Q: What chemical problem does this site on an OmpA family protein from Myroides pose for a binder?

A: It mixes chemistries. A helix presents aromatic rings, a methionine and positively charged arginines, while nearby loops offer polar side chains and backbone groups. A binder has to cover the greasy surfaces while replacing the water it strips from the polar ones. All structures and binding effects here come from evaluating computer-modelled interfaces, not from measurement.

Q: The target sequence is: MKNIYFLVLGLSLLGTQQFYAQSIRGTFYNKENNQVITEGRVSFYNDKGQKVIDMLVDQEGNFEINSKNIDKVQKIVGTAEGYNSAEVVVNNILDDLEVNFNLTKEIGYPRKSQEIGGQGTTLSAATAKSMLPFFIQYDFNSSYFNDDNRAAADQLLRYMQKNTTQAVVIRSYVETRNNAQYNTWMGERRAQRVIDYLVEQGVSPSRLIKDVVHLSQNAKNREGSTGTAKDFRRCDFFIQ

The starting design, a 70-residue minibinder, is: DDDDDDEDIFRFLRRVRRAVREGQLTRPQMLEYLDFIRYLLAEAESGKASYSDRTLRMMHRVARALERAV

In silico complex, binder last:
């Protein structure tokens, strides 16, 4: 199956802002049946071909990114296991951008039948999420801050102090196969320590949402494609 | 469900006790396990969870071993 360049852009010229922080968001769909793809990966590249951001879609097949580097993005690549990749070339991002990936399955003849008009994503309508470009990485079996962890938490604090109405989702990850009760407790503890730190620094608790995500077997497999198991011993931060 | 949860916790506690005896835990790791066991005991005391006597005794045994090793 050929790569599909998809340049459907709703450009909105909302006037000049002092900040370069804009969002790119979208959803992964199976092109044949319009069902969401929950195991997609989005990679963002600058004009030098360097990957500047790499993230997984959420459990609803959505992605969103908001960072100061977004205006440098020239290409967005969507991938998912069992699907042909797709890429979108972007330029002159002046406002929020929506990019949906309608992926085709890798060719196996004959193609499966399609269901037309399949369910659109319910976005988990309470959450439109943009992943911040910084995160907390933990040592094995630890929820304690070290110097690197504190620096990342301070980056989040500064972001939230600058954006005083923004709510943030604090996401941790839990492996479900072994020691499930301990792993769930650890994931809760990791996210809660970040929340407690921010609250102690004056952030309203109403702006902080804990999201403890249980990893599927497929998420473990993705670790081998993009990084080590360390990639999931972390907290990620998403803008509501 | 309670029976599966109890057995899973008991097996976990045995692994932690072995790791303490073999000196394979850092101080931060021991504190994490100790805090987890204290959490389990608090849930049992409040009635939010139910564990067998065997598992509760193992919780206390492992917590004491961790406290001595920290």
């Amino acid at each position: 199956m050929k790569n599909i360049y998809f340049l459907v852009l709703g450009l909105s010229l909302l006037g000049t802002q002092q900040f370069y922080a804009q969002s790119i968001r979208g959803t992964f769909y199976n092109k044949e049946n319009n069902q969401v793809i929950t195991e997609g990966r989005v990679s963002f590249y600058n004009d030098k071909g360097q990957k500047v951001i790499d993230m997984l879609v959420d459990q609803e097949g959505n992605f969103e990114i908001n960072s100061k580097n977004i205006d440098k993005v020239q290409k967005i690549v969507g991938t998912a296991e069992g699907y042909n990749s797709a890429e979108v070339v972007v330029n002159n991002i002046l406002d929020d951008l929506e990019v949906n990936f309608n992926l085709t399955k890798e060719i196996g003849y004959p193609r499966k039948s399609q269901e037309i008009g399949g369910q659109g994503t319910t976005l988990s309508a309470a959450t439109a999420k943009s992943m911040l470009p910084f995160f907390i990485q933990y040592d094995f079996n630890s929820s304690y801050f070290n110097d690197d962890n504190r620096a990342a938490a301070d980056q989040l604090l500064r972001y939230m102090q600058k954006n005083t109405t923004q709510a943030v989702v604090i996401r941790s990850y839990v492996e479900t196969r072994n020691n499930a009760q301990y792993n769930t407790w650890m994931g809760e503890r990791r996210a809660q320590r970040v929340i407690d730190y921010l609250v102690e620094q004056g952030v309203s608790p109403s702006r902080l949402i804990k999201d403890v995500v249980h990893l599927s077997q497929n998420a473990k497999n993705r670790e081998g494609s993009t990084g080590t198991a360390k990639d999931f011993r972390r907290c990620d931060f998403f803008i509501q | 469900d309670d029976d599966d949860d109890d057995e899973d916790i008991f097996r976990f506690l045995r692994r932690v006790r072995r790791a303490v005896r073999e000196g394979q835990l850092t101080r931060p790791q021991m504190l994490e396990y100790l805090d987890f066991i204290r959490y389990l005991l608090a849930e049992a005391e409040s009635g939010k969870a139910s564990y067998s006597d065997r598992t509760l005794r193992m919780m206390h045994r492992v917590a004491r071993a961790l406290e001595r090793a920290v």

How do they meet?

A: The binder's first helix brings I9, F12 and R15 to the target's N179, Q181 and Y182. Its second helix runs from the target's N141–Y144 loop across Y182, W185, M186 and R189, using P28, Q29, L31, E32, Y33, D35, F36 and Y39. Each mutant carries swaps in the binder and is compared with the parent, the best design so far.

Q: What does E32Y/Y33T do to affinity for the target?

A: It lowers predicted affinity sharply, and no reliable pose emerges. The parent's E32 hydrogen-bonds to the backbone and side chain of the target's S143 and forms a salt bridge with R189. Its Y33 hydrogen-bonds to the target's N141 and rests against Y182. Tyrosine lacks glutamate's charge and threonine lacks tyrosine's reach, so either swap could be responsible.

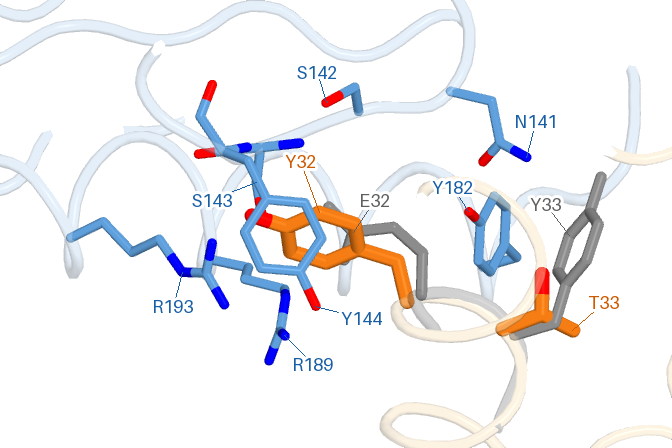
E32Y/Y33T is laid onto the parent's pose near N141, S143, Y182 and R189, with old side chains gray, new ones orange and target residues blue. Throughout, dashed lines are the polar contacts of just the one model drawn; the text counts only contacts that most of the models share.

Q: Say whether I9Q/E43Q hurts or helps binding.

A: It is predicted to help, and this mutant becomes the parent. I9 only leaned on the target's Q181, whereas Q9 hydrogen-bonds to both N179 and Q181, plausibly a better match for two amides. The pose shifts, and the binder's R15 loses its bond to N179. Position 43 makes no lasting contact either way, though its lost charge could still contribute.

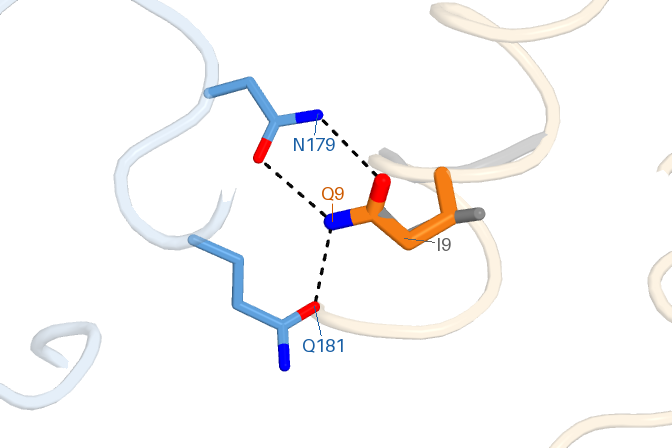
I9Q is shown beside the target's N179 and Q181, with the old binder laid onto the new pose.

Q: How does D1T/Q9T change affinity?

A: It probably leaves it about unchanged, so the parent stays. The shorter T9 keeps a hydrogen bond to the target's Q181 but not to N179, and in the shifted pose the binder's E32 no longer packs against R189. Position 1 has no steady partner before or after. A smaller polar residue seems to suffice at 9.

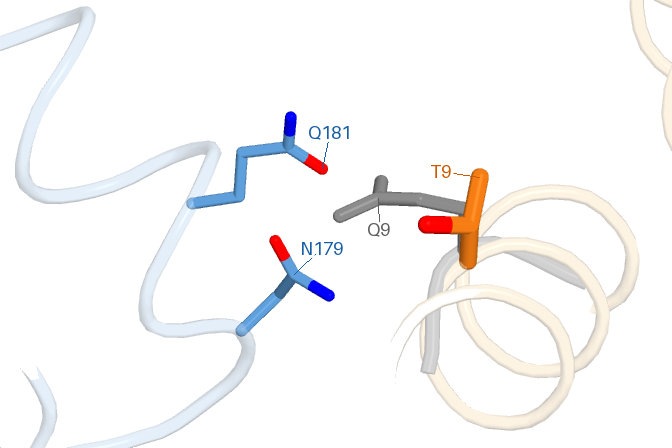
Q9T is shown near the target's N179 and Q181, with the old binder overlaid on the new pose.

Q: My colleague thinks P28D/F36Y binds more poorly than the parent. Is that true?

A: No, it is predicted to bind more strongly, and both swaps are carried forward. Y36 keeps phenylalanine's contacts with the target's Q181, Y182 and W185, and its hydroxyl adds a hydrogen bond to the Y182 backbone. D28 settles against the target's Y144, which proline only grazed. The binder's Q29 also gains a bond to the target's F140 backbone. Either swap may contribute.

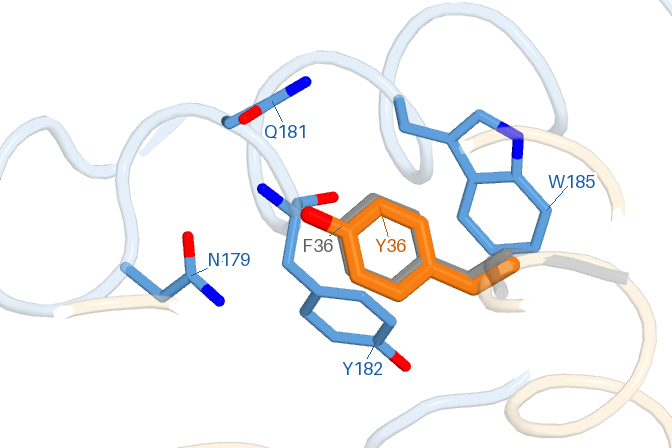
F36Y is shown among the target's Q181, Y182 and W185.

Q: Relative to the parent, would E32Y/Y36V be expected to raise or lower binding?

A: Lower it, most likely by a lot. In a different pose, Y32 bonds to the target backbone at N141 and S143 and touches R193, but the salt bridge to R189 is gone. V36 still meets the target's Y182 and W185, without tyrosine's backbone bond. The new contacts apparently cannot replace a charge pair and a broad ring.

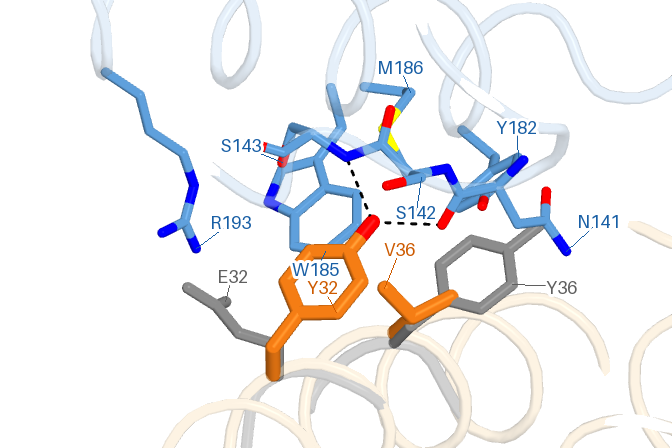
E32Y/Y36V is shown near the target's N141, S143, Y182 and W185, with the old binder laid onto the new pose.

Q: What does E32S/Y33W do to affinity?

A: Predicted affinity drops steeply, and the binder's placement becomes uncertain. Serine is uncharged and probably too short to span the target's S143 and R189 as E32 does. Tryptophan is bulkier than Y33 and lacks the hydroxyl that could bond to the target's N141.

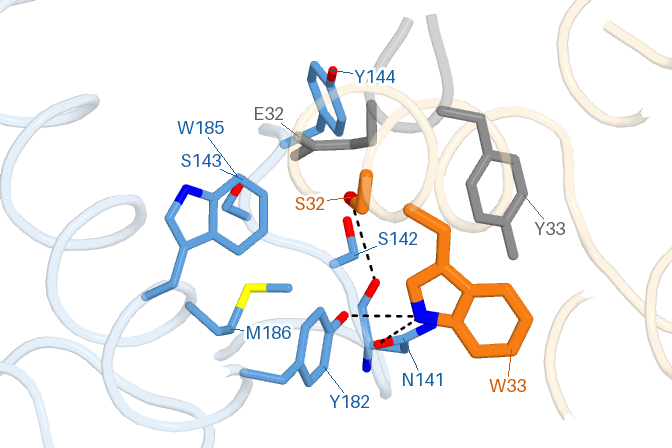
E32S/Y33W is shown near the target's N141, S143 and Y182.

Q: Does L31M/Y33D hurt or help?

A: It hurts badly in the prediction, leaving no trustworthy pose. The parent's L31 lies against the target's Y144, a job methionine could plausibly do. Aspartate at 33 is the likelier culprit, since it replaces the ring covering the target's Y182 with a short, charged group.

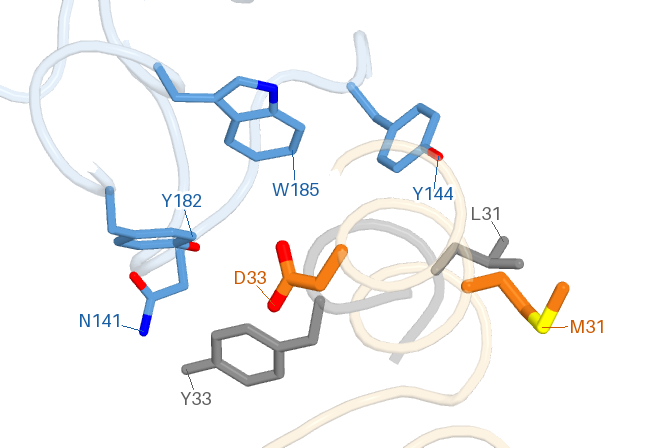
L31M/Y33D is laid onto the parent's pose beside the target's N141, Y144 and Y182.

Q: How does D28E/L40F change affinity?

A: It probably lowers it. E28 still contacts the target's Y144, and F40 reaches W185, where leucine only brushed Q181. The binder's D5 and Q9 pick up contacts with the target's Q181, and R15 regains N179. However, the hydrogen bonds from binder Q9, Q29 and Y36 to target N179, F140 and Y182, respectively, disappear. Added bulk may disturb the existing fit.

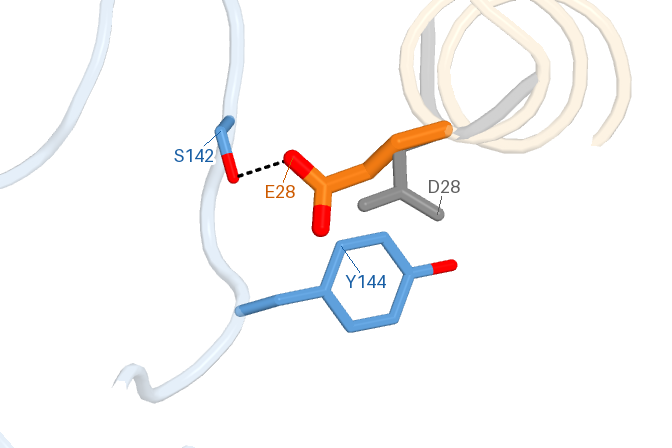
D28E is shown by the target's S142 and Y144, with the old binder overlaid on the new pose.

Q: Is my colleague right that Q29K/E32F binds more poorly than the parent?

A: Yes, far more poorly by prediction, with no well-defined pose. Phenylalanine cannot reproduce E32's hydrogen bonds to the target's S143 or its salt bridge to R189. Lysine replaces the Q29 amide that bonded to the target's F140 backbone, and adds positive charge near an arginine-bearing surface.

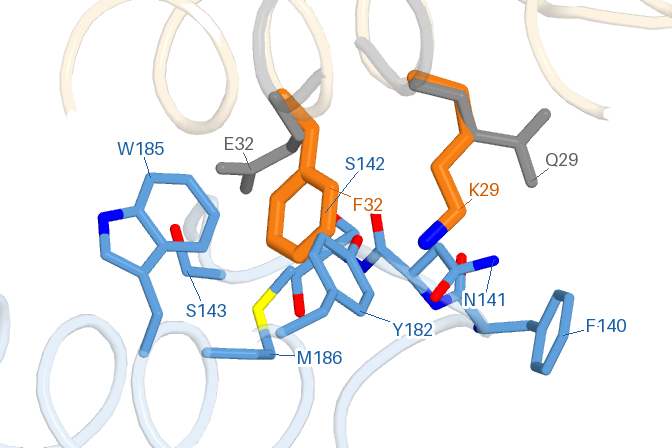
Q29K/E32F is laid onto the parent's pose near the target's F140, N141 and S143.

Q: Would E32R/Y36D be expected to raise or lower binding?

A: Lower it greatly, most likely, and the model finds no convincing arrangement. Arginine would put a positive charge where E32 paired with the target's positive R189. Aspartate removes the Y36 ring from the target's Y182 and W185, offering them a charge that is costly to bury.

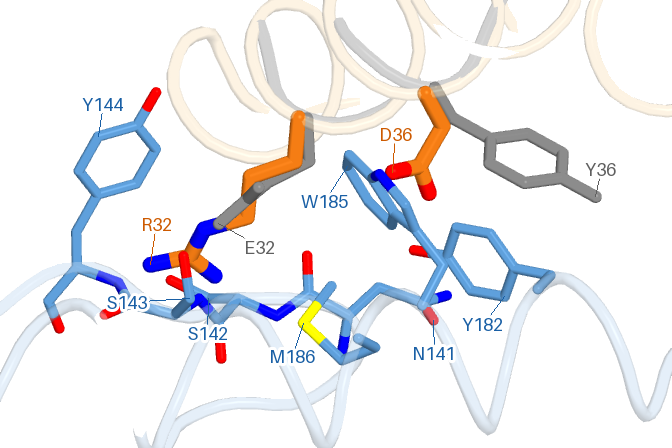
E32R/Y36D is laid onto the parent's pose near the target's S143, Y182 and W185.

Q: What does L31I/E32Q do to affinity?

A: It cuts predicted affinity heavily, and the pose is unresolved. Glutamine has glutamate's shape and can hydrogen-bond, but cannot form the salt bridge with the target's R189, which suggests that the charge matters. Isoleucine branches closer to the backbone than L31 and may also fit the target's Y144 less well.

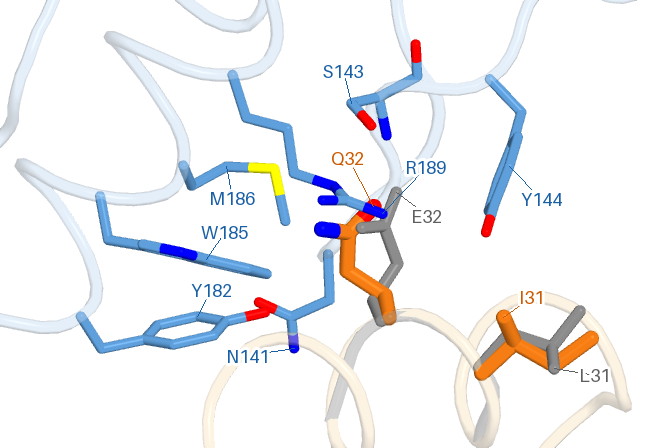
L31I/E32Q is laid onto the parent's pose beside the target's S143, Y144 and R189.

Q: Say whether Q9M/E32D hurts or helps.

A: It is predicted to hurt greatly. M9 hardly reaches the target's Q181 and loses Q9's hydrogen bonds to it and N179, although the binder's R15 regains N179. D32 keeps glutamate's bonds to the target's S143 and the salt bridge to R189. The contacts therefore point toward methionine, without proving it responsible.

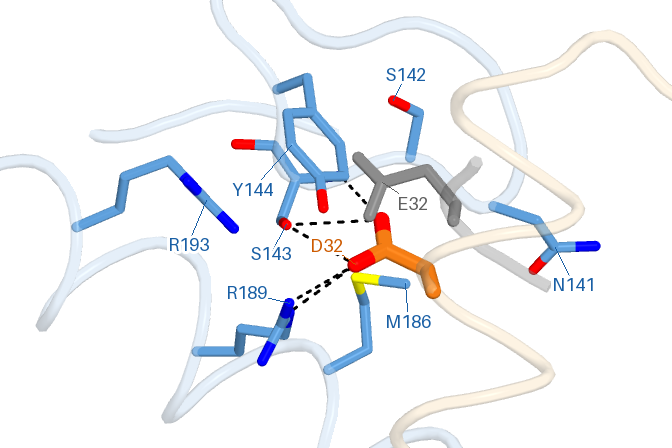
E32D is shown with the target's S143, Y144, M186 and R189.

Q: How does F12K/Y36L change affinity?

A: It probably lowers it a great deal, and no dependable pose remains. The parent's F12 and Y36 both rest on the target's Y182, with F12 also touching N179 and Y36 also covering W185. Lysine brings charge to that patch, while leucine offers neither a flat face nor a hydroxyl. Losing both rings may leave it poorly covered.

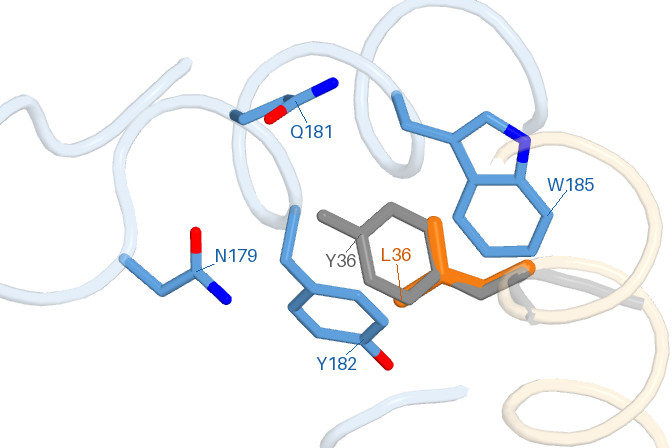
Y36L is laid onto the parent's pose among the target's Q181, Y182 and W185.

Q: My colleague suspects Q29E/Y33W binds more poorly than the parent. Does it?

A: Yes, predicted binding is much weaker. Unlike glutamine, E29 cannot donate a hydrogen bond to the target's F140 backbone, and it finds no steady partner. W33 still meets the target's Y182 but loses the bond to N141. The binder's E32 also slips off the target's M186, perhaps because the larger ring disturbs its neighbour.

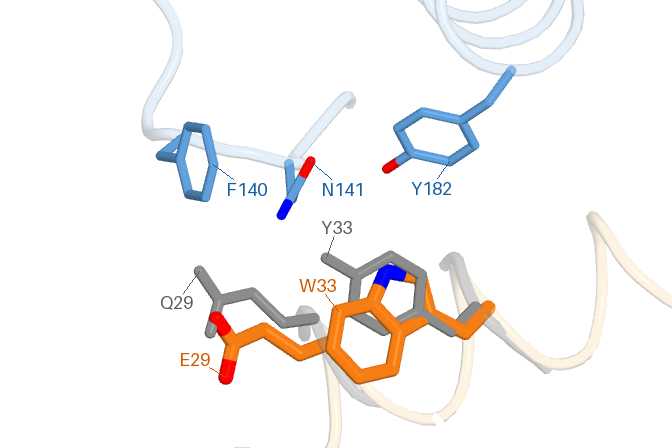
Q29E/Y33W is shown near the target's F140, N141 and Y182.

Q: Relative to the parent, would E32K/D35L raise or lower binding?

A: It is expected to lower it severely, with no credible pose. The parent's E32 and D35, a helical turn apart, both form salt bridges with the target's R189. Leucine might preserve D35's packing on the target's W185, but both acids are gone, and lysine would probably repel the arginine.

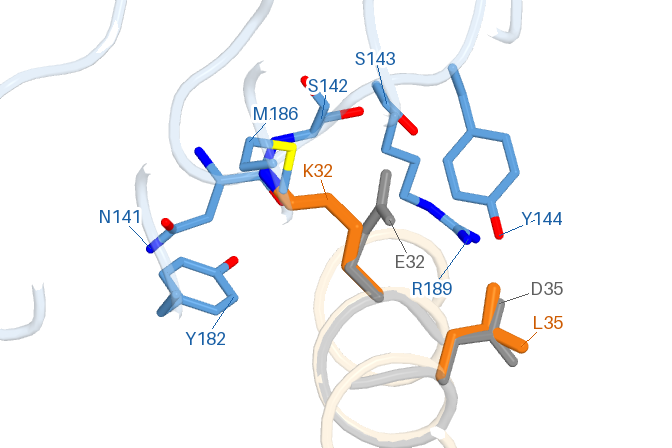
E32K/D35L is laid onto the parent's pose near the target's S143, M186 and R189.

Q: What does L13I/E32D do to affinity?

A: It raises predicted affinity, making this mutant the parent. D32 retains the bonds to the target's S143, the packing on Y144 and M186, and the R189 salt bridge. The binder's Q29 gains contact with the target's N141, while its Y51 loses a bond to Q181. Position 13 stays off the interface, and these contacts do not clearly explain the gain. Still, aspartate is evidently tolerated, which strengthens the case against methionine in Q9M/E32D.

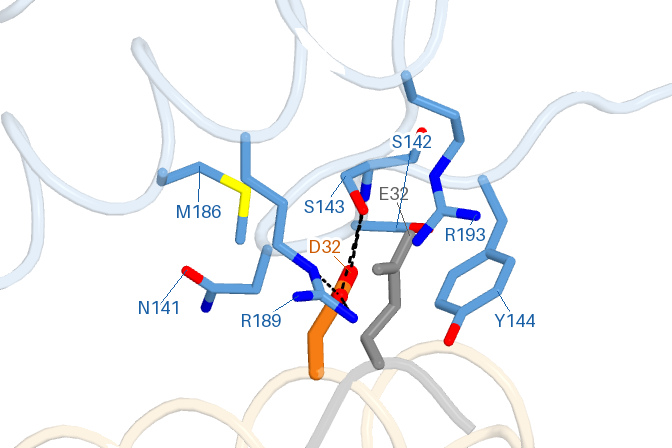
E32D is shown with the target's S143, Y144, M186 and R189.

Q: Does L31K/Y33F hurt or help?

A: Neither, according to the prediction, so the parent is kept. K31 contacts the target's Y144 as leucine did, presumably through its hydrocarbon stem. F33 loses the hydrogen bond to the target's N141 but still packs against N141 and Y182. The pose shifts, and the binder's D8 loses a salt bridge to the target's K68. Given the mutants with threonine, aspartate or tryptophan at 33, ring size and shape seem to matter more than the hydroxyl.

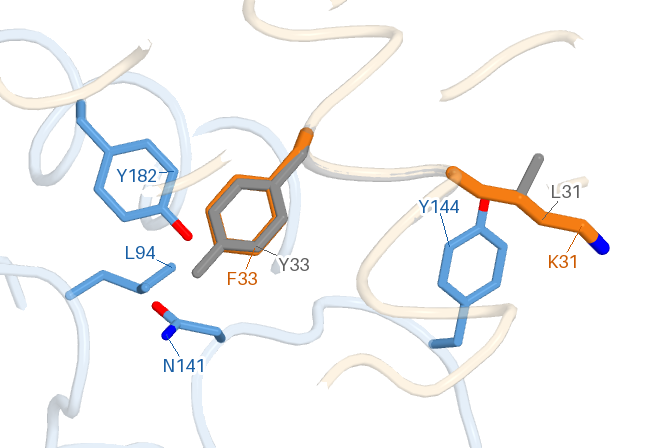
L31K/Y33F is shown by the target's N141, Y144 and Y182, with the old binder laid onto the new pose.

Q: Which design is best overall?

A: The one carrying I9Q/L13I/P28D/E32D/F36Y/E43Q. It is predicted to bind far better than the start, with a confidently modelled interface.

Its sequence is: DDDDDDEDQFRFIRRVRRAVREGQLTRDQMLDYLDYIRYLLAQAESGKASYSDRTLRMMHRVARALERAV

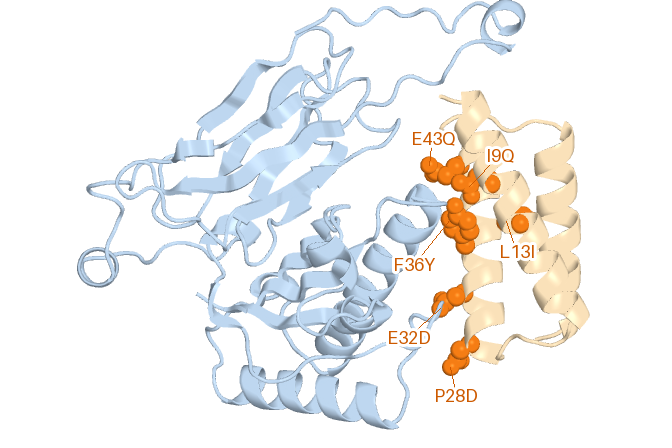
The final complex is shown with the target pale blue, the binder pale orange and side chains that differ from the start as orange spheres.

Q: What does this target want from a binder?

A: The predictions favor an acid at binder position 32, aspartate or glutamate, linking the target's S143 to R189, with D35 sharing that arginine. They favor aromatic cover for the target's Y182 and W185: F12, tyrosine or phenylalanine at 33, tyrosine at 36, and Y39. Position 9 suits a polar side chain facing the target's N179 and Q181, and glutamine at 29 suits the F140 backbone. The binder's D28 and L31 cover the target's Y144, with lysine tolerated at 31, while its D4 and D8 pair with the target's K68.

They disfavor neutral or positive residues at 32, tryptophan or small residues at 33, loss of the ring at 36, charge at 29 and methionine at 9. Since the swaps came in pairs, each single-position preference remains an inference.